Shaping a minibinder against a Duganella DUF3037 protein

Our target is a DUF3037 domain-containing protein from Duganella.

Target sequence: MANSIMTAACHYAIVRFTPFIETGEFANVGVVIFSPDARYFGFKLLSSDFTRVTDFFRTLDAKVVKSTMSSLRDELERLSNLMSQPGTPNRSGIWTELIKPRETMLRFSDSRLVLAQDCQSKLIELYDYYVDHEKARIR

Starting binder: MDERADRLRDETRDMFRRLIKIFGLDPDDDQFDEIFEAFLDHVDRNHGSFSFSSDSGGSFFSFFFFAIIDFLLEYLNR

Here is the predicted structure of the unmutated complex.
Amino acid sequence: MANSIMTAACHYAIVRFTPFIETGEFANVGVVIFSPDARYFGFKLLSSDFTRVTDFFRTLDAKVVKSTMSSLRDELERLSNLMSQPGTPNRSGIWTELIKPRETMLRFSDSRLVLAQDCQSKLIELYDYYVDHEKARIR
Amino acid sequence: MDERADRLRDETRDMFRRLIKIFGLDPDDDQFDEIFEAFLDHVDRNHGSFSFSSDSGGSFFSFFFFAIIDFLLEYLNR
């Protein structure tokens, strides 16, 4: 029903491509989102046009960028399947461990909380805001 | 000078210790060492050219996080 007042708590993080960790420079390349109550993990990643990454990091081999993103996509898909299974223990612990800061090329922002009617729709909105600049209305 | 590789190895061991507890196991120190060595052997057999030196991979964290989960899921199903 269009007037449902049910809200969900969505935990999300921005996926950041940080090929040179020591410089602190990065490009946003996706969003991950988690709802423990719904046993839901979702993600949306940059998938076909990597020029926002390769134009900023001009020394990167485009094949490395493409393969790195493809590998992350496959692994996040497996995590989504795991999070949906009834027997998966401690989903919030798995989420916290996933996004923990590390010295890696693909990194996550801190976890953030947002309320939404559903996290699947919120994921698309967050991706459009943080990654797809053509749809960003602020700035 | 492999100080970064040493840090990444230590971070991987710490990550493995956290994930094993997240999955409901509570090994003592000797049991943990045996399980962690089994994990490293698993990685070596399935990803034999891998090195803690991570200058080209870029997904070094991603690799170990998901490798640990895959290993633990297999280990728990035995």

Every structure and effect described here comes from computation, and none has been measured at the bench.

We begin with p.Phe61Tyr and p.Phe65Leu, in the binder's third helix. Phe61 rests on the target's Arg102 and Thr104, and Phe65 on its Glu97 and Leu98. The pair is predicted to diminish binding. Tyr61 keeps both partners, but Leu65 loses Glu97, perhaps because leucine covers less surface than a ring. The starting binder remains our template, the best design so far, on which new mutations are made.

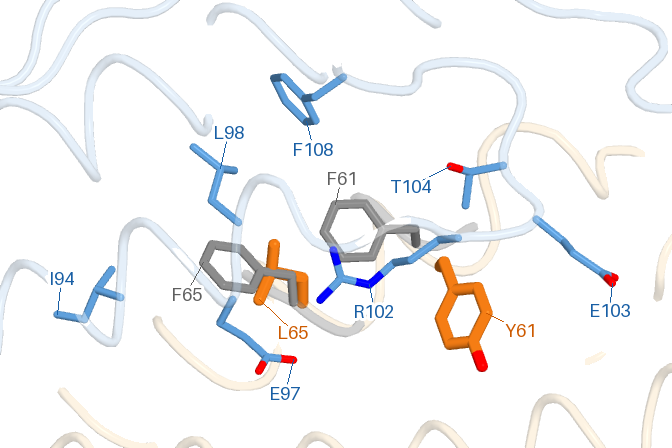
Mutations p.Phe61Tyr and p.Phe65Leu near target Glu97, Leu98, Arg102 and Thr104, with old side chains gray, new ones orange and target residues blue. Dashes in these pictures mark polar contacts in a single prediction; a bond that most other predictions lack is treated as absent in the text.

In the binder's first helix, we try p.Arg4Lys, p.Arg18Glu and p.Phe23Tyr. Arg4 forms a salt bridge with target Glu103, Arg18 forms one with Glu97, and Phe23 lies against Pro89 and Ile94. Predicted binding diminishes sharply, and no reliable complex emerges. Glu18 could repel Glu97, although any of the three changes may contribute.

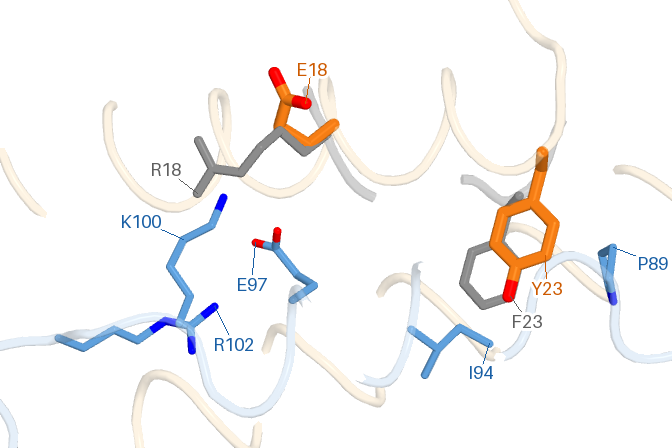
Mutations p.Arg18Glu and p.Phe23Tyr near target Pro89, Ile94 and Glu97.

Next come p.Leu19Gln and p.Phe63Arg. Leu19, in the first helix, leans on target Glu97, while Phe63, in the third, has no lasting partner. This design is predicted to diminish binding greatly, and its placement is uncertain. Making Leu19 polar may weaken a hydrophobic patch, but the pair does not isolate that effect.

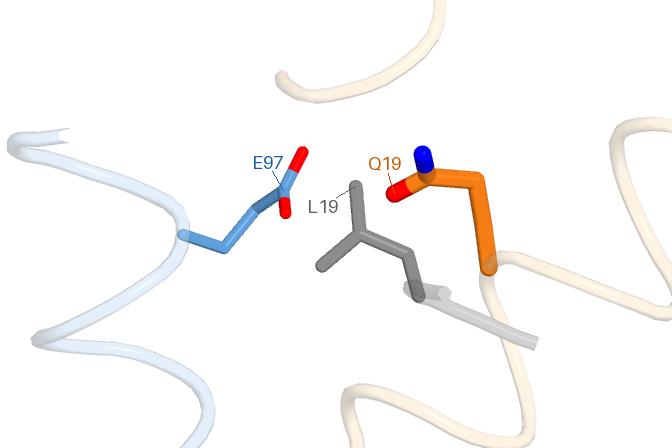
Mutation p.Leu19Gln beside target Glu97.

With p.Arg18Val and p.Phe23Leu, we replace the binder's bridge to target Glu97 and its ring against Pro89 and Ile94. The prediction is diminished binding. Leu23 keeps the same neighbors, and Val18 still touches Glu97, but without a charge. The missing salt bridge is a plausible cost.

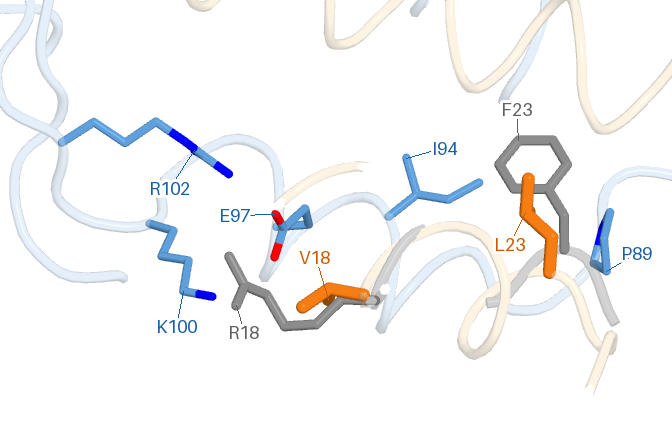
Mutations p.Arg18Val and p.Phe23Leu near target Pro89, Ile94, Glu97 and Lys100.

Now take p.Ser59Val, at a third-helix serine that just grazes target Met105. Predicted binding is essentially unchanged, so we keep the template. Valine finds no consistent partner, suggesting that this position contributes little in this pose.

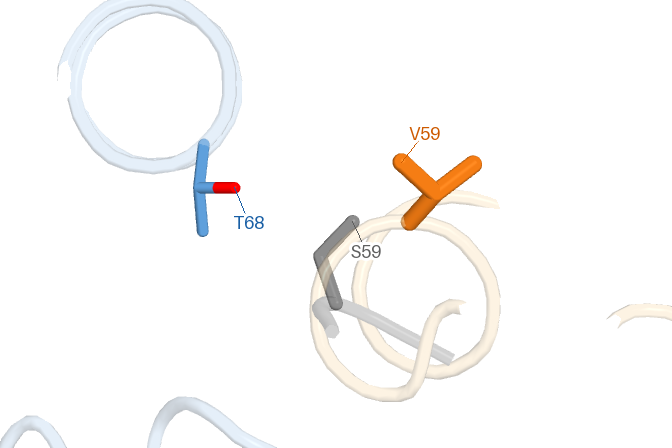
Mutation p.Ser59Val near target Thr68.

Further along that helix are p.Phe63Arg and p.Phe66Val. Phe63 has no regular target contact, whereas Phe66 sits against Glu75, Leu79 and Leu98. Together they are predicted to boost binding, and this design becomes the template. Arg63 meets Glu75, and Val66 nestles against Glu75, Arg78 and Leu79. The binder also shifts: its Phe65 gains Leu79 and Ile94, and the backbone of its Ile22 hydrogen-bonds to Asn90. Its Arg7 loses a salt bridge to Glu103, and its Leu73 eases away from Leu82. Removing a bulky ring may let the helix settle better, though the mutations share the credit.

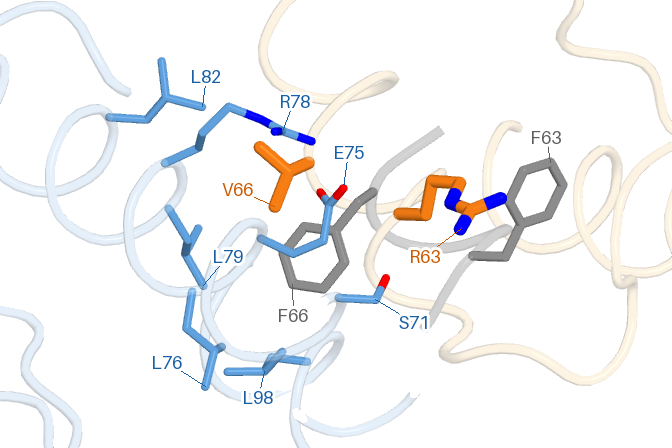
Mutations p.Phe66Val and p.Phe63Arg near target Glu75, Arg78, Leu79 and Leu98.

We then combine p.Arg18Leu, p.Phe61Tyr and p.Ile69Phe. Arg18 pairs with target Glu97, Phe61 now touches Leu98, Arg102 and Phe108, and Ile69, in the third helix, touches Leu82. A steep drop in binding is predicted, with no dependable pose. The lost charge and crowding at position 69 are both possible causes.

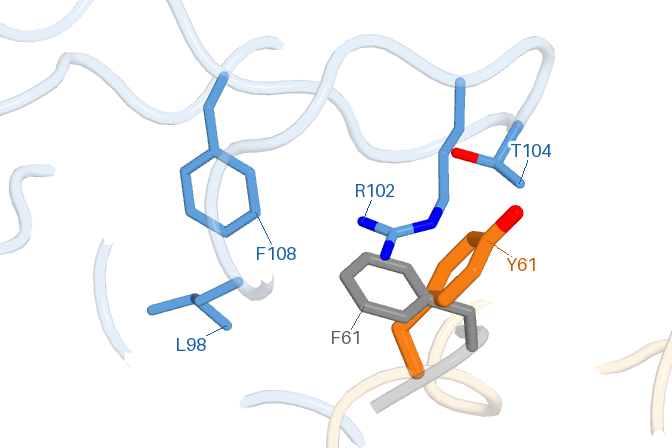
Mutation p.Phe61Tyr, laid onto the template's pose, near target Leu98, Arg102 and Phe108.

Consider p.Ile22Arg alone. Binder Ile22 fits against Asn90, in a target loop, and Gly93, in a target helix. The mutation is predicted to diminish binding severely, leaving no credible arrangement. Glycine lets a neighbor come very close, and a long, charged arginine probably suits that snug spot poorly.

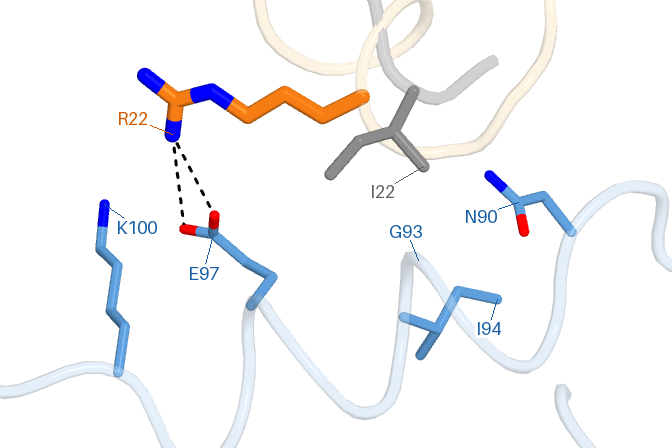
Mutation p.Ile22Arg near target Asn90, Gly93 and Ile94.

Our next mutation, p.Val66Ser, replaces the valine lying against target Glu75, Arg78 and Leu79. Predicted binding holds about level, and valine stays. Serine hydrogen-bonds to Glu75 and Arg78, which may compensate for the lost hydrophobic packing.

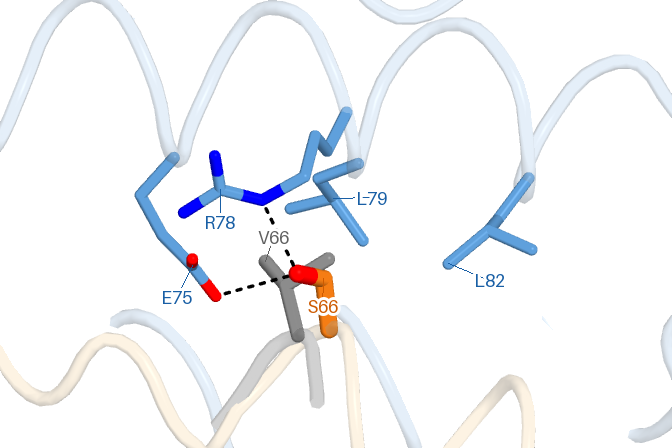
Mutation p.Val66Ser near target Glu75, Arg78 and Leu79.

With p.Ile22Thr, we revisit the side chain against target Asn90 and Gly93. This is predicted to diminish binding. Threonine keeps both neighbors and the backbone hydrogen bond, so the contacts offer no explanation. Its smaller, more polar side chain may simply bury less hydrophobic surface.

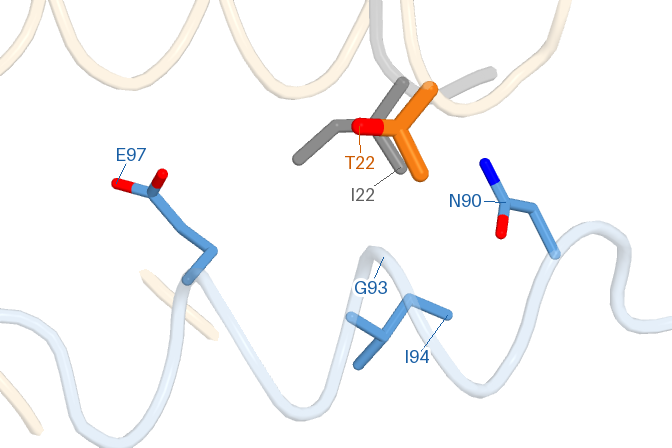
Mutation p.Ile22Thr near target Asn90 and Gly93.

The following design carries p.Ile22Val, p.Val66Phe and p.Ile69Val. Ile22 touches target Asn90 and Gly93; Val66 touches Glu75, Arg78 and Leu79; and Ile69 touches Leu82. Binding is expected to diminish. Val22 keeps its contacts and binder Phe61 gains Thr104, but Phe66 loses Glu75 and Val69 scarcely reaches Leu82. Both extra bulk at 66 and shorter isoleucine substitutes could loosen the fit.

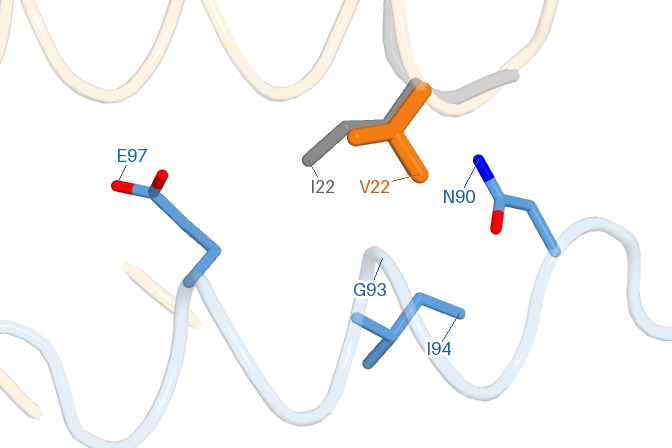
Mutation p.Ile22Val near target Asn90 and Gly93.

Now we pair p.Arg18Asn with p.Phe61Tyr, changing the bridge to target Glu97 and the ring against Leu98, Arg102 and Phe108. Diminished binding is the prediction. Asn18 hydrogen-bonds to Glu97, and Tyr61 lies on Arg102 and Thr104. Binder Arg7, Met15 and Leu73 pick up contacts, apparently without compensating. A neutral hydrogen bond may be a poor substitute for the salt bridge.

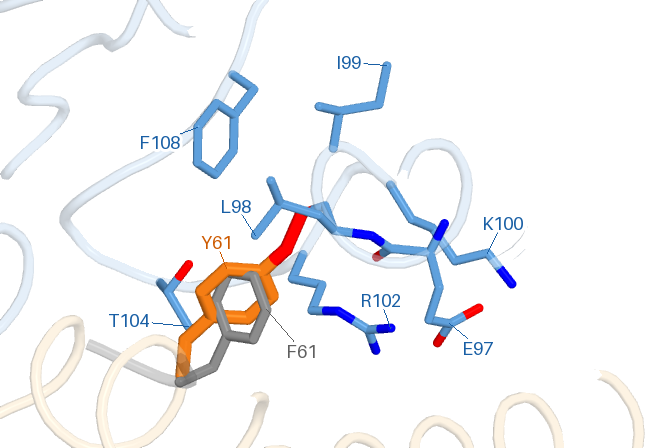
Mutation p.Phe61Tyr near target Leu98, Arg102, Thr104 and Phe108.

Along the third helix, we introduce p.Phe65Val, p.Ile69Tyr and p.Leu73Asn. Phe65 spans target Leu79, Ile94, Glu97 and Leu98, Ile69 meets Leu82, and Leu73 brushes Leu82 and the loop beyond. These are predicted to diminish binding drastically, and the binder cannot be placed with confidence. Shrinking, enlarging and polarizing successive turns probably spoils this hydrophobic face.

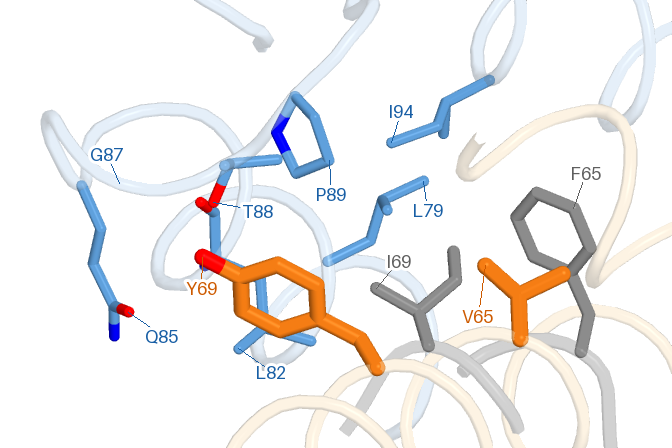
Mutations p.Phe65Val and p.Ile69Tyr, laid onto the template's pose, near target Leu79, Leu82 and Ile94.

Next are p.Asp44Arg, p.Ser62Thr and p.Val66Tyr. Asp44, in the second helix, has no stable target contact; Ser62 touches Glu75; and Val66 touches Glu75, Arg78 and Leu79. The combination diminishes predicted binding. Arg44 finds no partner, Thr62 adds Leu72, Tyr66 retains only Arg78, and binder Phe61 loses Phe108. Again, a ring at 66 may be too large.

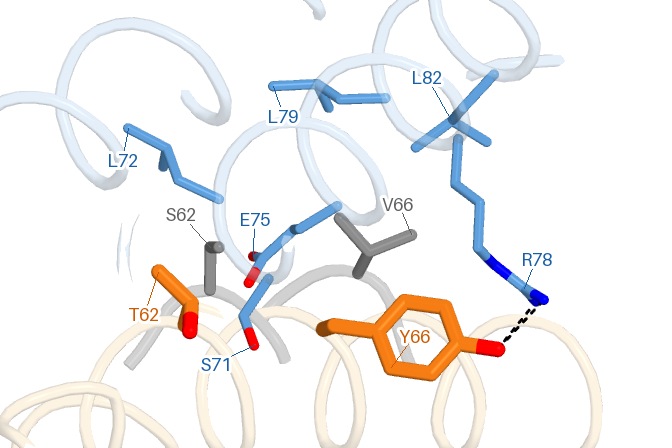
Mutations p.Val66Tyr and p.Ser62Thr near target Leu72, Glu75, Arg78 and Leu79.

At that same valine, against target Glu75, Arg78 and Leu79, we try p.Val66Asn. It is predicted to diminish binding. Asparagine hydrogen-bonds to Glu75 but gives up Arg78 and Leu79. Since serine is tolerated, size or geometry seems a likelier cause than polarity alone.

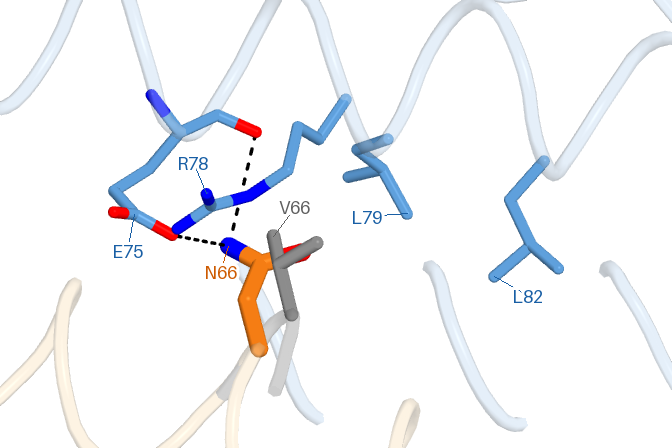
Mutation p.Val66Asn near target Glu75, Arg78 and Leu79.

Here is p.Ser62Thr by itself, at the serine touching target Glu75. It is predicted to boost binding, giving us a new template. Threonine reaches Leu72, plausibly through its added methyl group. Binder Ser59 gains Ser71, Leu73 regains Leu82, and Phe61 trades Leu98 and Phe108 for Thr104. In hindsight, the earlier design containing Thr62 probably suffered from its other mutations.

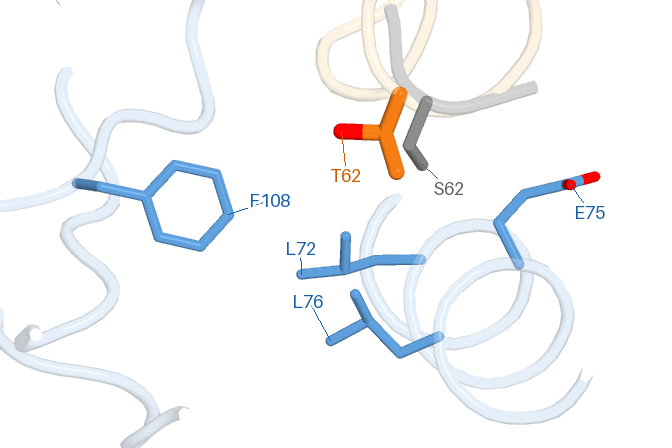
Mutation p.Ser62Thr near target Leu72 and Glu75.

We follow with p.Glu11Ala, p.Arg63Gln and p.Asp70Glu. Glu11, in the first helix, has no persistent target partner, Arg63 lies against Glu75, and Asp70 skims Leu82. The prediction is a boost in binding, and all three enter the template. Ala11 remains without a partner. Gln63 keeps Glu75 and hydrogen-bonds to Ser71, while Glu70 forms a salt bridge with Arg78, probably helped by its longer reach. These polar links could explain the gain, though none is tested separately.

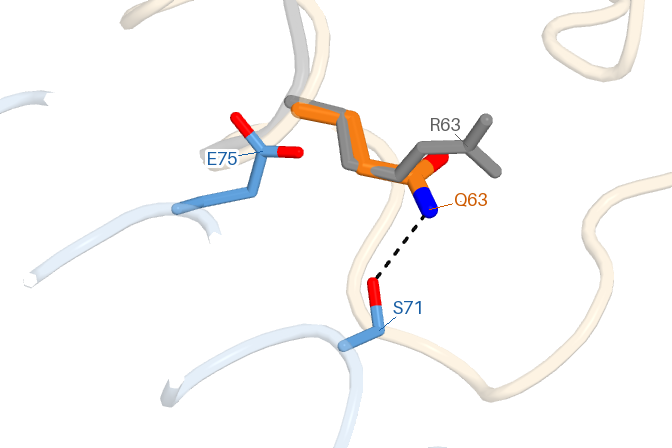
Mutation p.Arg63Gln near target Ser71 and Glu75.

Now p.Phe61Tyr appears alone, at the ring resting on target Arg102 and Thr104. It makes no appreciable difference to predicted binding, and phenylalanine stays. Tyrosine keeps the same contacts, so its hydroxyl seems harmless here. That points toward its companion mutations in the earlier losses, although the templates differ.

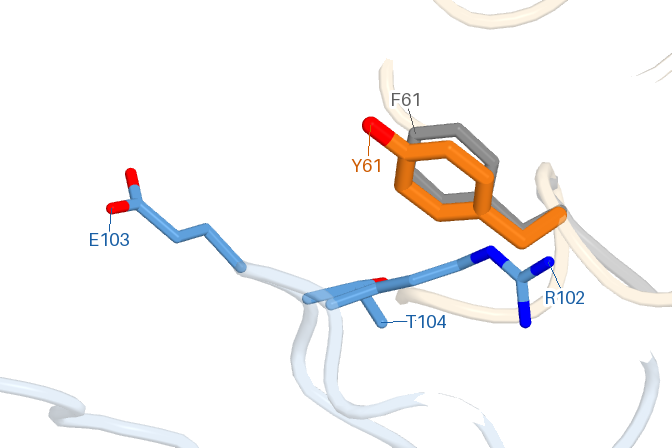
Mutation p.Phe61Tyr near target Arg102 and Thr104.

Then comes p.Ile69Leu, where the binder's isoleucine meets target Leu82 and Ile94. This is predicted to diminish binding greatly. Leucine keeps both partners, while binder Val66 loses Leu79 and Glu70 gains Leu82. Those changes hardly account for so large an effect, but the site may need isoleucine's particular branching.

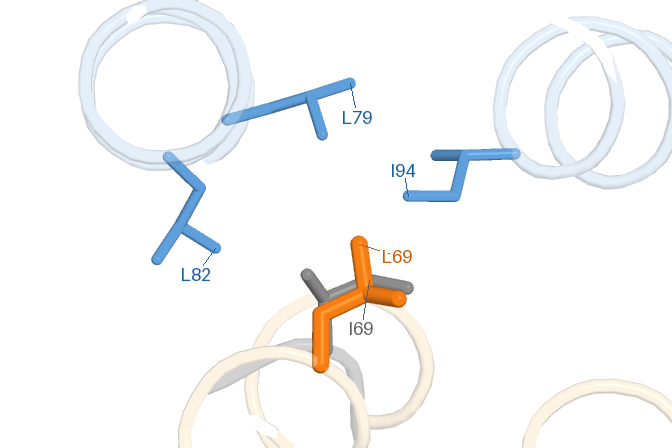
Mutation p.Ile69Leu near target Leu79, Leu82 and Ile94.

The best design therefore carries p.Glu11Ala, p.Ser62Thr, p.Phe63Gln, p.Phe66Val and p.Asp70Glu. It is predicted to bind far better than the starting binder, with a confidently modelled interface.

Final binder: MDERADRLRDATRDMFRRLIKIFGLDPDDDQFDEIFEAFLDHVDRNHGSFSFSSDSGGSFFTQFFVAIIEFLLEYLNR

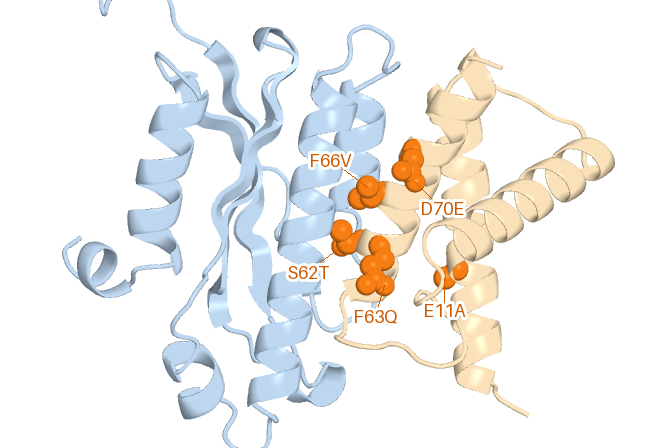
The final complex, with the target pale blue, the binder pale orange and side chains that differ from the start shown as orange spheres.

So what does this target want? The predictions favor a hydrophobic face on the binder's third helix, with Phe65 spanning target Leu79, Ile94 and Leu98, and Ile69 against Leu82 and Ile94. They favor small side chains nearby: threonine at 62, and valine or serine at 66. Position 61 takes either phenylalanine or tyrosine. At the edges, the favored design pairs Gln63 with target Ser71 and Glu70 with target Arg78. On the first helix, it keeps Ile22 against target Asn90 and Gly93, Phe23 against Pro89 and Ile94, and Leu19 and Arg18 against Glu97.

The predictions argue most directly against arginine or threonine at binder position 22, asparagine at 66 and leucine at 69. Rings at 66, smaller residues at 65 and loss of the positive charge at 18 also look unfavorable, though that evidence comes only from combined mutations.